Interviewer: The target is an anti-sigma factor antagonist from a Chloroflexota bacterium: MSHSAFSDPHRIQYFEVIGRVDGTNTVSLFETLDKAIANGFTQLILDLNGVVYINSAGLRELVMIFKRVQQKGGMLHIANPSDYVKTVLELVGLDTLFEIHTNFSLDLLNLSRDNGSILHPQICYLS

The starting nanobody, numbered sequentially along its chain, is: QVQLQESGGGLVQAGGSLRLSCAASGSTSGIPVMGWYRQAPGKEREQVAGIFRDGSTNYADSVKGRFTISRDNDTVYLQMNSLKPEDTAVYYCAALKFPSRSDLDFTIYWGQGTQVTVSS

Folding the sequences together gives this model.
Amino acid sequence: MSHSAFSDPHRIQYFEVIGRVDGTNTVSLFETLDKAIANGFTQLILDLNGVVYINSAGLRELVMIFKRVQQKGGMLHIANPSDYVKTVLELVGLDTLFEIHTNFSLDLLNLSRDNGSILHPQICYLS
Amino acid sequence: QVQLQESGGGLVQAGGSLRLSCAASGSTSGIPVMGWYRQAPGKEREQVAGIFRDGSTNYADSVKGRFTISRDNDTVYLQMNSLKPEDTAVYYCAALKFPSRSDLDFTIYWGQGTQVTVSS
Repeated sequence: MSHSAFSDPHRIQYFEVIGRVDGTNTVSLFETLDKAIANGFTQLILDLNGVVYINSAGLRELVMIFKRVQQKGGMLHIANPSDYVKTVLELVGLDTLFEIHTNFSLDLLNLSRDNGSILHPQICYLS
Repeated sequence: QVQLQESGGGLVQAGGSLRLSCAASGSTSGIPVMGWYRQAPGKEREQVAGIFRDGSTNYADSVKGRFTISRDNDTVYLQMNSLKPEDTAVYYCAALKFPSRSDLDFTIYWGQGTQVTVSS
């Protein structure tokens, strides 16, 4: 299966988030992903498999990232959200704004380590 | 706290109609979003429809054109027309309370569910 948004691996940046997306640490999610956008990555994958909680500050960051990447013709992809996070996104209508992928792994994209365009940073929040 | 009570479920023949209601009570000041979910036996719970206080709505693709969500203050309704056997499920009302100065978290409230059974 192919997904047209992933046809250019040099435009894809992958992040794994661990902890809470709630705006309570010294490094914001927005700042991290905005740097990727500034470097030309237009397909941002934010893997939330390690996230069980999100609040309004976290949602605001996601919307800001989406708006910024959309201005560059790209998309924010939310991978592996918990049932709680997915339900919040659905109820507020953001699931129609972001591309949401369940059971996501990098292997499904046939992306290699030698691509150079894929980083696997973990964004950890302490609560 | 918010309590949600569904009503209007039942047994209906394929092609028929049902109207579900969900009333919110308790600390309901300003519930911005309400919606309906459903869960069939052996399946994961899925969104059916949602409605904001300003009246804007969304629907799952599987129910577009057949189901209509509406809202009167803190009561939400789901009009289900042209029902199919695959619509058989327990239907749950959901309400989302947005964060405030005193509570920085989203809170999801669920009803106990009402059974809808569509026979062929």

Designer: All structures and binding effects here are computed predictions, and none is an experimental measurement.

Interviewer: What does V33D+P99V+I108Q do to the binder?

Designer: It is predicted to bind worse than the start. Originally, V33 touches target L91, P99 meets target S56, and I108 rests against target Y84, T87 and V88. The candidate has no reliable pose, so its contacts are unknown. Polar replacements at 33 and 108 may suit this largely nonpolar surface poorly.

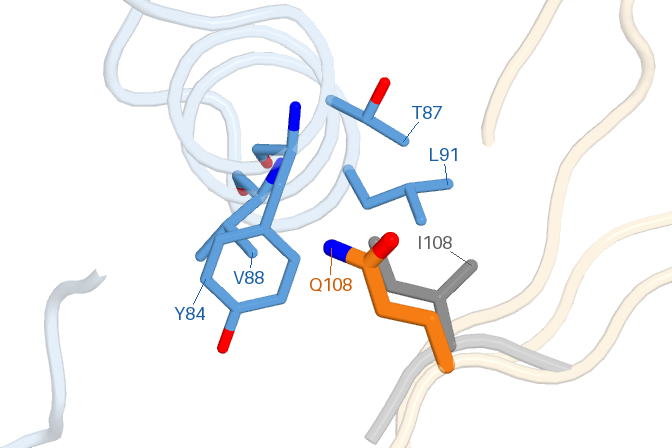
I108Q overlaid on the earlier pose, with the old side chain gray, the new one orange, and target Y84, T87, V88 and L91 blue. These views use one predicted model apiece and draw its polar contacts as dashes; the text follows the consensus of the predictions, so the two can differ.

Interviewer: How about A94F+I108W?

Designer: The calculation disfavors it, so the start remains the running best. In CDR3, A94 lies against target L91 and I108 against the same helix. Two large rings might crowd that space, but the candidate cannot be placed confidently enough to tell.

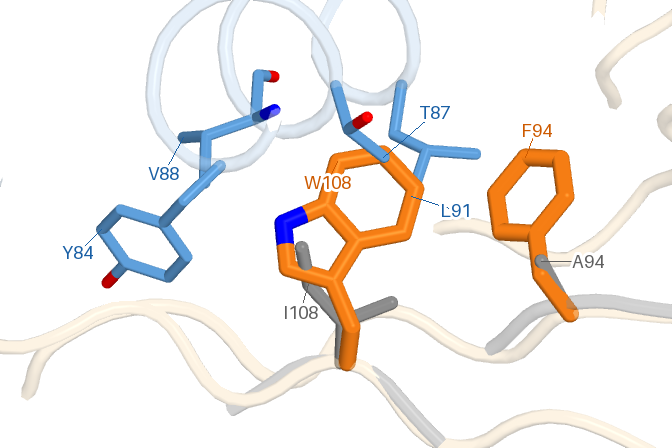
I108W and A94F overlaid on the earlier pose, with target Y84, T87, V88 and L91.

Interviewer: And L104E alone?

Designer: It is expected to help, and it joins the running best. This CDR3 leucine only grazes target Y53 and N55, and the glutamate only grazes N55. The contacts don't explain the gain, though a charged side chain may suit a loosely packed position better than a greasy one.

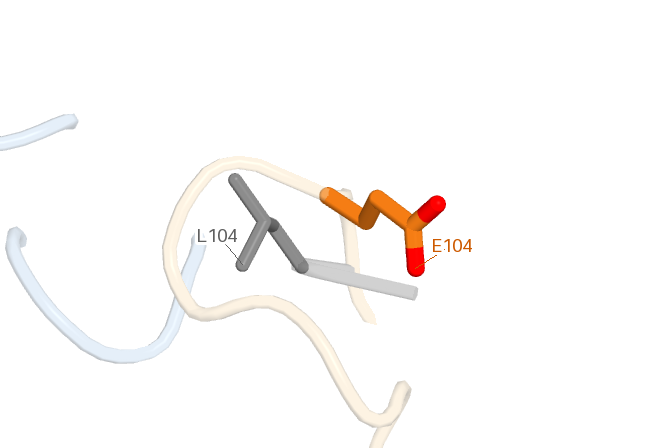
A close-up of the binder's L104E substitution.

Interviewer: What happens with G30N+N58R?

Designer: The predicted effect is positive, and both are carried forward. In CDR2, N58 hardly reaches target E90, whereas arginine hydrogen-bonds to the E90 backbone, lies against target G93 and forms a salt bridge with target D95. Elsewhere, binder S102 gains backbone hydrogen bonds with target S56 and A57, and the binder's D103 backbone gains one with target N55. Binder position 30 has no lasting contact either way. Arginine's reach and charge are the likelier cause, although the substitutions are not separated.

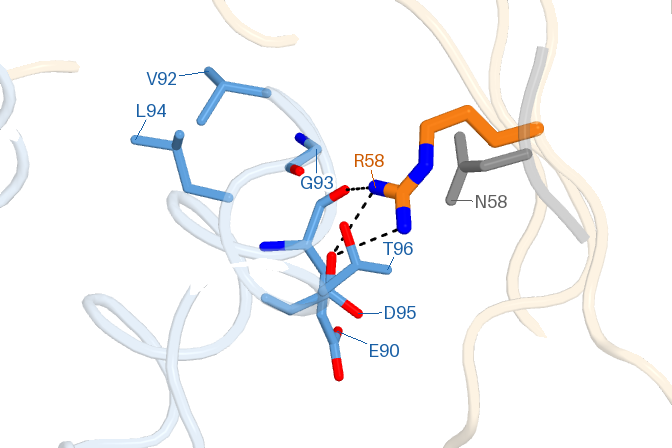
N58R with target E90, V92, G93 and D95.

Interviewer: How does F52K+S102G+I108V compare?

Designer: It is computed to be unfavorable. F52 in CDR2 sits against target V92, which the lysine only brushes. G102 loses the backbone bonds to target S56 and A57, and V108 keeps target Y84 and T87 but trades V88 for L91. Binder Y37 and R58 also lose packing, while D105 gains a hydrogen bond to target Y53. Any of the three substitutions could contribute.

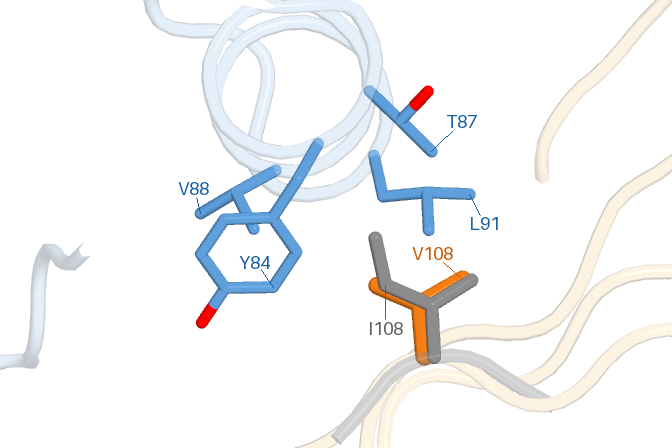
I108V with target Y84, T87, V88 and L91.

Interviewer: What about I108V by itself?

Designer: That is expected to hurt. Valine, one carbon smaller, still meets target Y84 and T87 but no longer V88. The binder's D103 gains a backbone bond to target Y53, but its S102 and F106 lose theirs to target S56 and I54, and its D105 loses a salt bridge with target R20. In this background, the extra carbon may help seat CDR3.

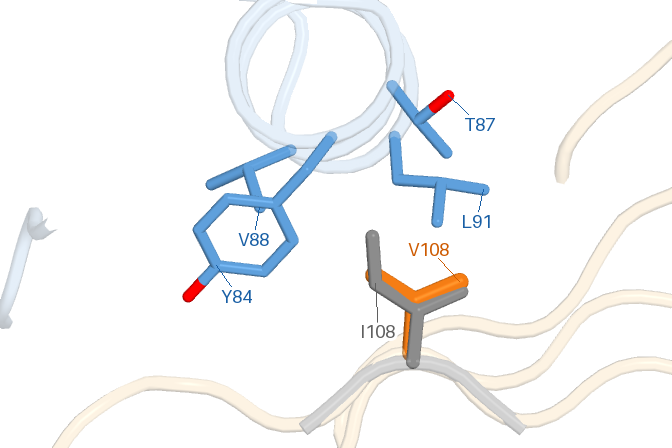
I108V beside target Y84, T87, V88 and L91.

Interviewer: And the pair F52K+I108V?

Designer: The pair is predicted to bind worse than the running best. Lysine again only skims target V92, where phenylalanine fits closely, and position 108 shifts from target V88 to L91. Binder R58 loses its packing against target G93, and S102 its bond to target S56. So the pair is disfavored even with serine kept at 102.

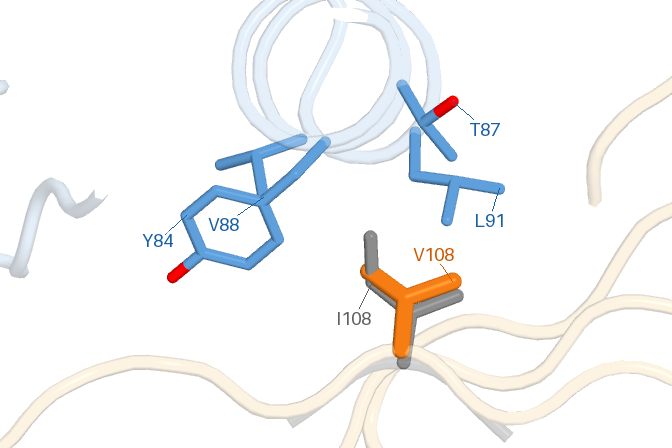
I108V and the target's Y84, T87, V88 and L91.

Interviewer: What comes of G35F+D103N?

Designer: The predicted effect is strongly negative. Beforehand, binder G35 lightly touches target L91, and D103 bonds through its backbone to target N55. Afterward, no dependable pose emerges. A ring may not fit where glycine has no side chain, though D103N cannot be ruled out.

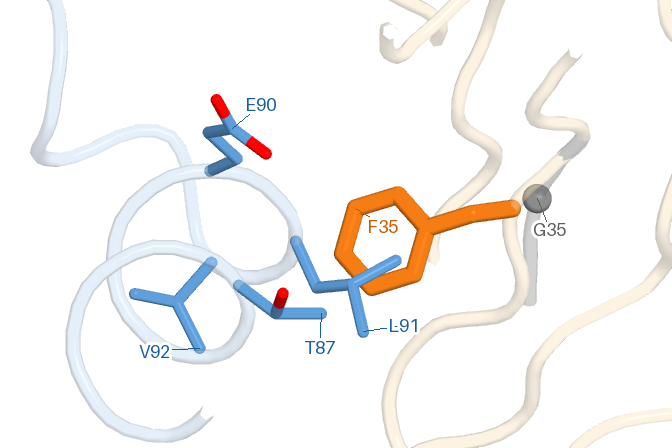
G35F overlaid on the earlier pose, with target T87, E90, L91 and V92.

Interviewer: What does S102G do on its own?

Designer: It is disfavored by the calculation. Serine's backbone bonds to target S56 and A57 give way to a glycine backbone bond to target N55. Binder D103 gains a bond to target Y53, but D105 loses its salt bridge with target R20 and F106 its backbone bond with target I54. Since serine's contacts use its main chain, I infer that the more flexible glycine changes the loop's shape.

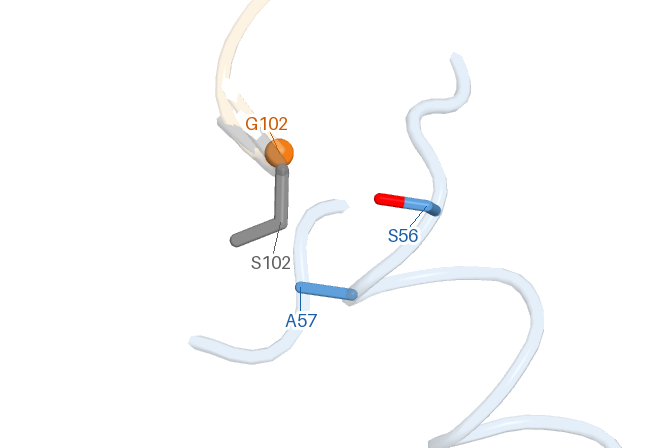
S102G with target S56 and A57.

Interviewer: How does F52I+I108T fare?

Designer: It is predicted to bind far worse. F52 covers target V92, and I108 covers target Y84, T87 and V88, but the replacements cannot be located with confidence. Removing a ring at one site while adding a hydroxyl at the other may weaken two nonpolar contacts together.

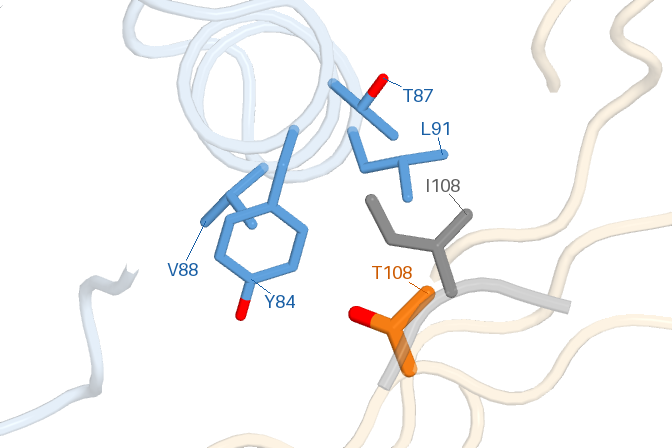
I108T with target Y84, T87, V88 and L91.

Interviewer: What about V33A+K97A+P99L?

Designer: This candidate is computed to be favorable and becomes the running best. Alanine at 33 in CDR1 retains valine's contact with target L91, while binder positions 97 and 99 have no persistent contact before or after. The backbones of binder D103 and E104 gain hydrogen bonds to target S56. Against that, binder Q47 and R58 lose bonds to the target E90 backbone, and F98 leaves target V92. CDR3 may be settling differently, but no single substitution can be credited.

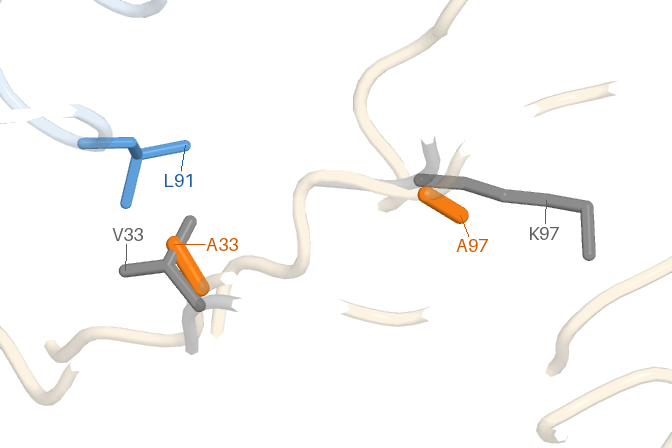
V33A and K97A with target L91.

Interviewer: And F52Y+F98W+F106I?

Designer: Together they are expected to hurt. Y52 keeps target V92, adds L91 and G93, and bonds to the target E90 backbone. W98 presses against target S56, which F98 only grazes. However, I106 loses phenylalanine's packing with target I54 and S56, and its backbone bond moves from target Y53 to Y84. Binder E104 and D105 also lose hydrogen bonds. The losses around 106 may outweigh the added contacts.

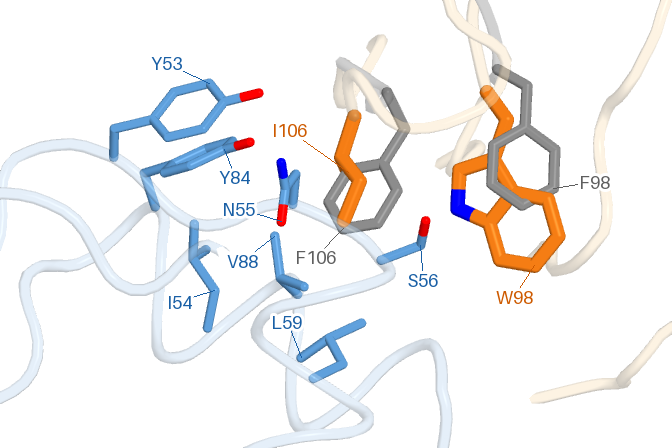
F106I and F98W with target I54, N55, S56, L59 and V88.

Interviewer: What is the prediction for F52K+R101P+I108V?

Designer: The calculation favors it, and all three enter the running best. K52 keeps phenylalanine's contact with target V92 and adds a hydrogen bond to its backbone. V108 holds target Y84, T87 and L91 but gives up V88. Binder R58 regains its bond to target E90 while leaving G93. Position 101 makes no regular contact as either residue.

F52K+I108V is disfavored in the earlier background, so context appears to matter. Proline may stiffen CDR3 usefully, but V33A+K97A+P99L is also present now, so proline's role is not isolated.

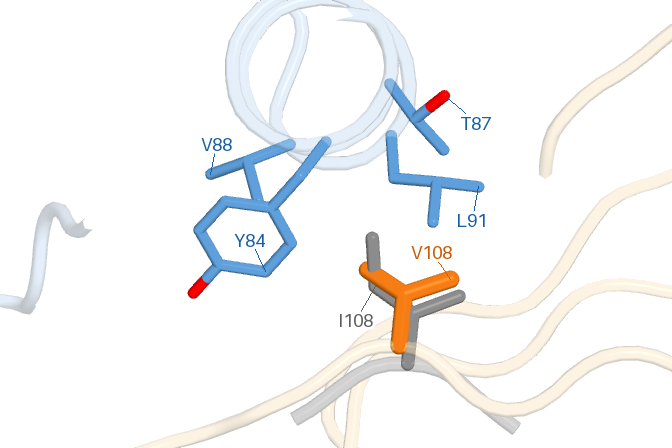
I108V alongside target Y84, T87, V88 and L91.

Interviewer: What follows from G35S+F106V?

Designer: It is computed to be strongly unfavorable. Binder F106 nestles among target I54, N55, S56, L59 and V88. Valine keeps the backbone bonds to target Y53 and Y84 but loses all that packing, and neighboring binder E104 and D105 lose hydrogen bonds. Serine at 35, like glycine, scarcely meets target L91. The missing ring is the likelier cause, though G35S may contribute.

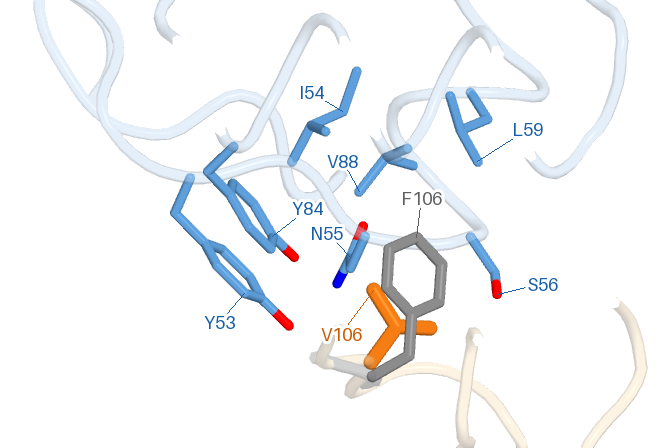
F106V with target I54, N55, S56, L59 and V88.

Interviewer: How about D103S+D105N?

Designer: The predicted effect is about neutral, and the running best stays. S103 loses the backbone bond to target S56, while N105 preserves aspartate's hydrogen bonds to target Y53 and N55 and adds packing against Y53. Those bonds apparently need no negative charge. Elsewhere, new contacts from binder F98 and E104 may offset losses that include L96's packing against target V88 and L91.

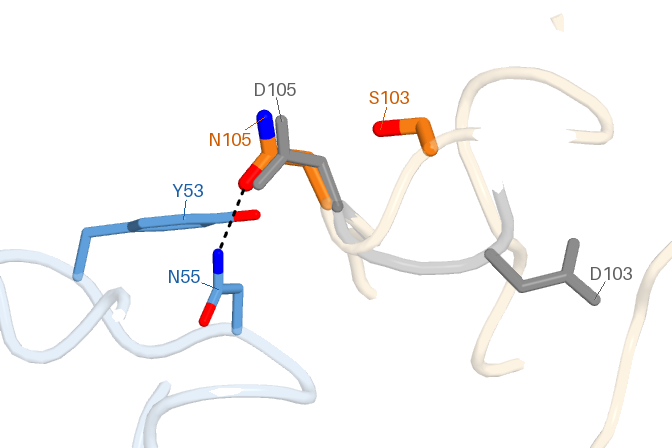
D105N and D103S with target Y53 and N55.

Interviewer: And R58M+L96K+F106H?

Designer: That is expected to hurt greatly, and it is not kept. In the running best, R58 pairs with target D95, L96 lies against target V88 and L91, and F106 fills the space by target L59. No trustworthy pose shows the replacements. Plausibly, methionine forfeits the salt bridge, lysine brings charge onto a nonpolar patch, and histidine offers a smaller, more polar ring.

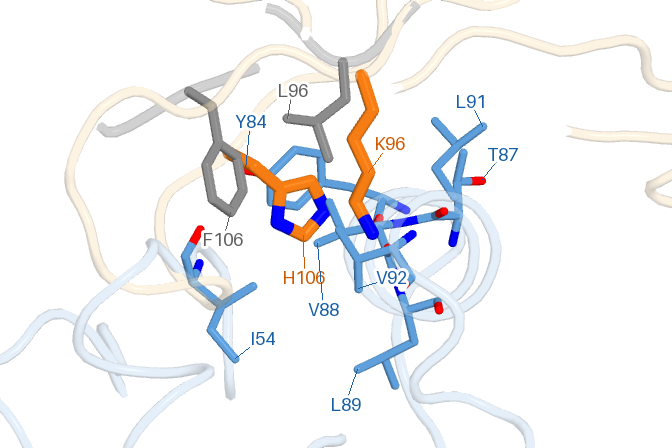
F106H and L96K overlaid on the earlier pose, with target I54, Y84, V88 and L91.

Interviewer: Which design is best overall?

Designer: The one carrying G30N+V33A+F52K+N58R+K97A+P99L+R101P+L104E+I108V. It is predicted to bind far better than the start, with a confidently modelled interface. Its sequence is: QVQLQESGGGLVQAGGSLRLSCAASGSTSNIPAMGWYRQAPGKEREQVAGIKRDGSTRYADSVKGRFTISRDNDTVYLQMNSLKPEDTAVYYCAALAFLSPSDEDFTVYWGQGTQVTVSS

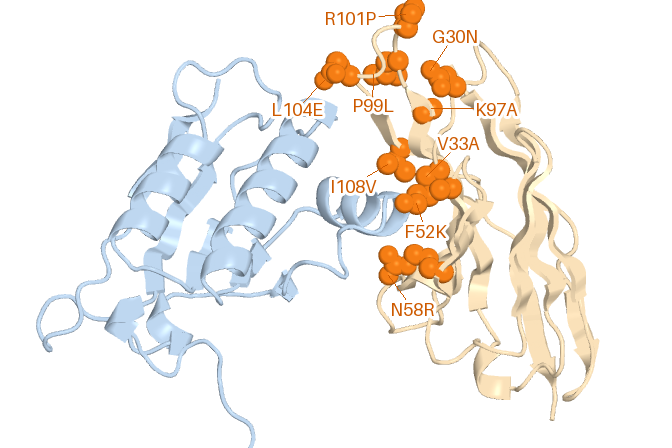
The whole final complex, with the target pale blue, the binder pale orange and side chains that differ from the start as orange spheres.

Interviewer: What does this target want from a binder?

Designer: The predictions favor a nonpolar center with polar edges. Phenylalanine at binder 106 spans target I54, N55, S56, L59 and V88. Small to medium nonpolar side chains at binder 33, 96 and 108 cover the target helix from Y84 to L91, supported by framework Y37 and W110. Isoleucine is preferred at 108 in the only isolated comparison, although the best design carries valine.

At one edge, they favor arginine at binder 58, reaching target D95, and in the final background lysine at 52, bonding to the target V92 backbone. At the other, binder residues 103 to 106 form hydrogen bonds with target Y53, N55, S56 and A57, many through the backbone. Binder E104 ends up in a salt bridge with target R60, and either aspartate or asparagine supplies the bonds at 105.

The calculations disfavor glycine at binder 102, along with combinations that replace F106, put bulky rings at 35, 94 or 108, or bring polar side chains to 33, 96 or 108. Most of that evidence comes from grouped substitutions, and a change disfavored in one background can belong to a favored design in another.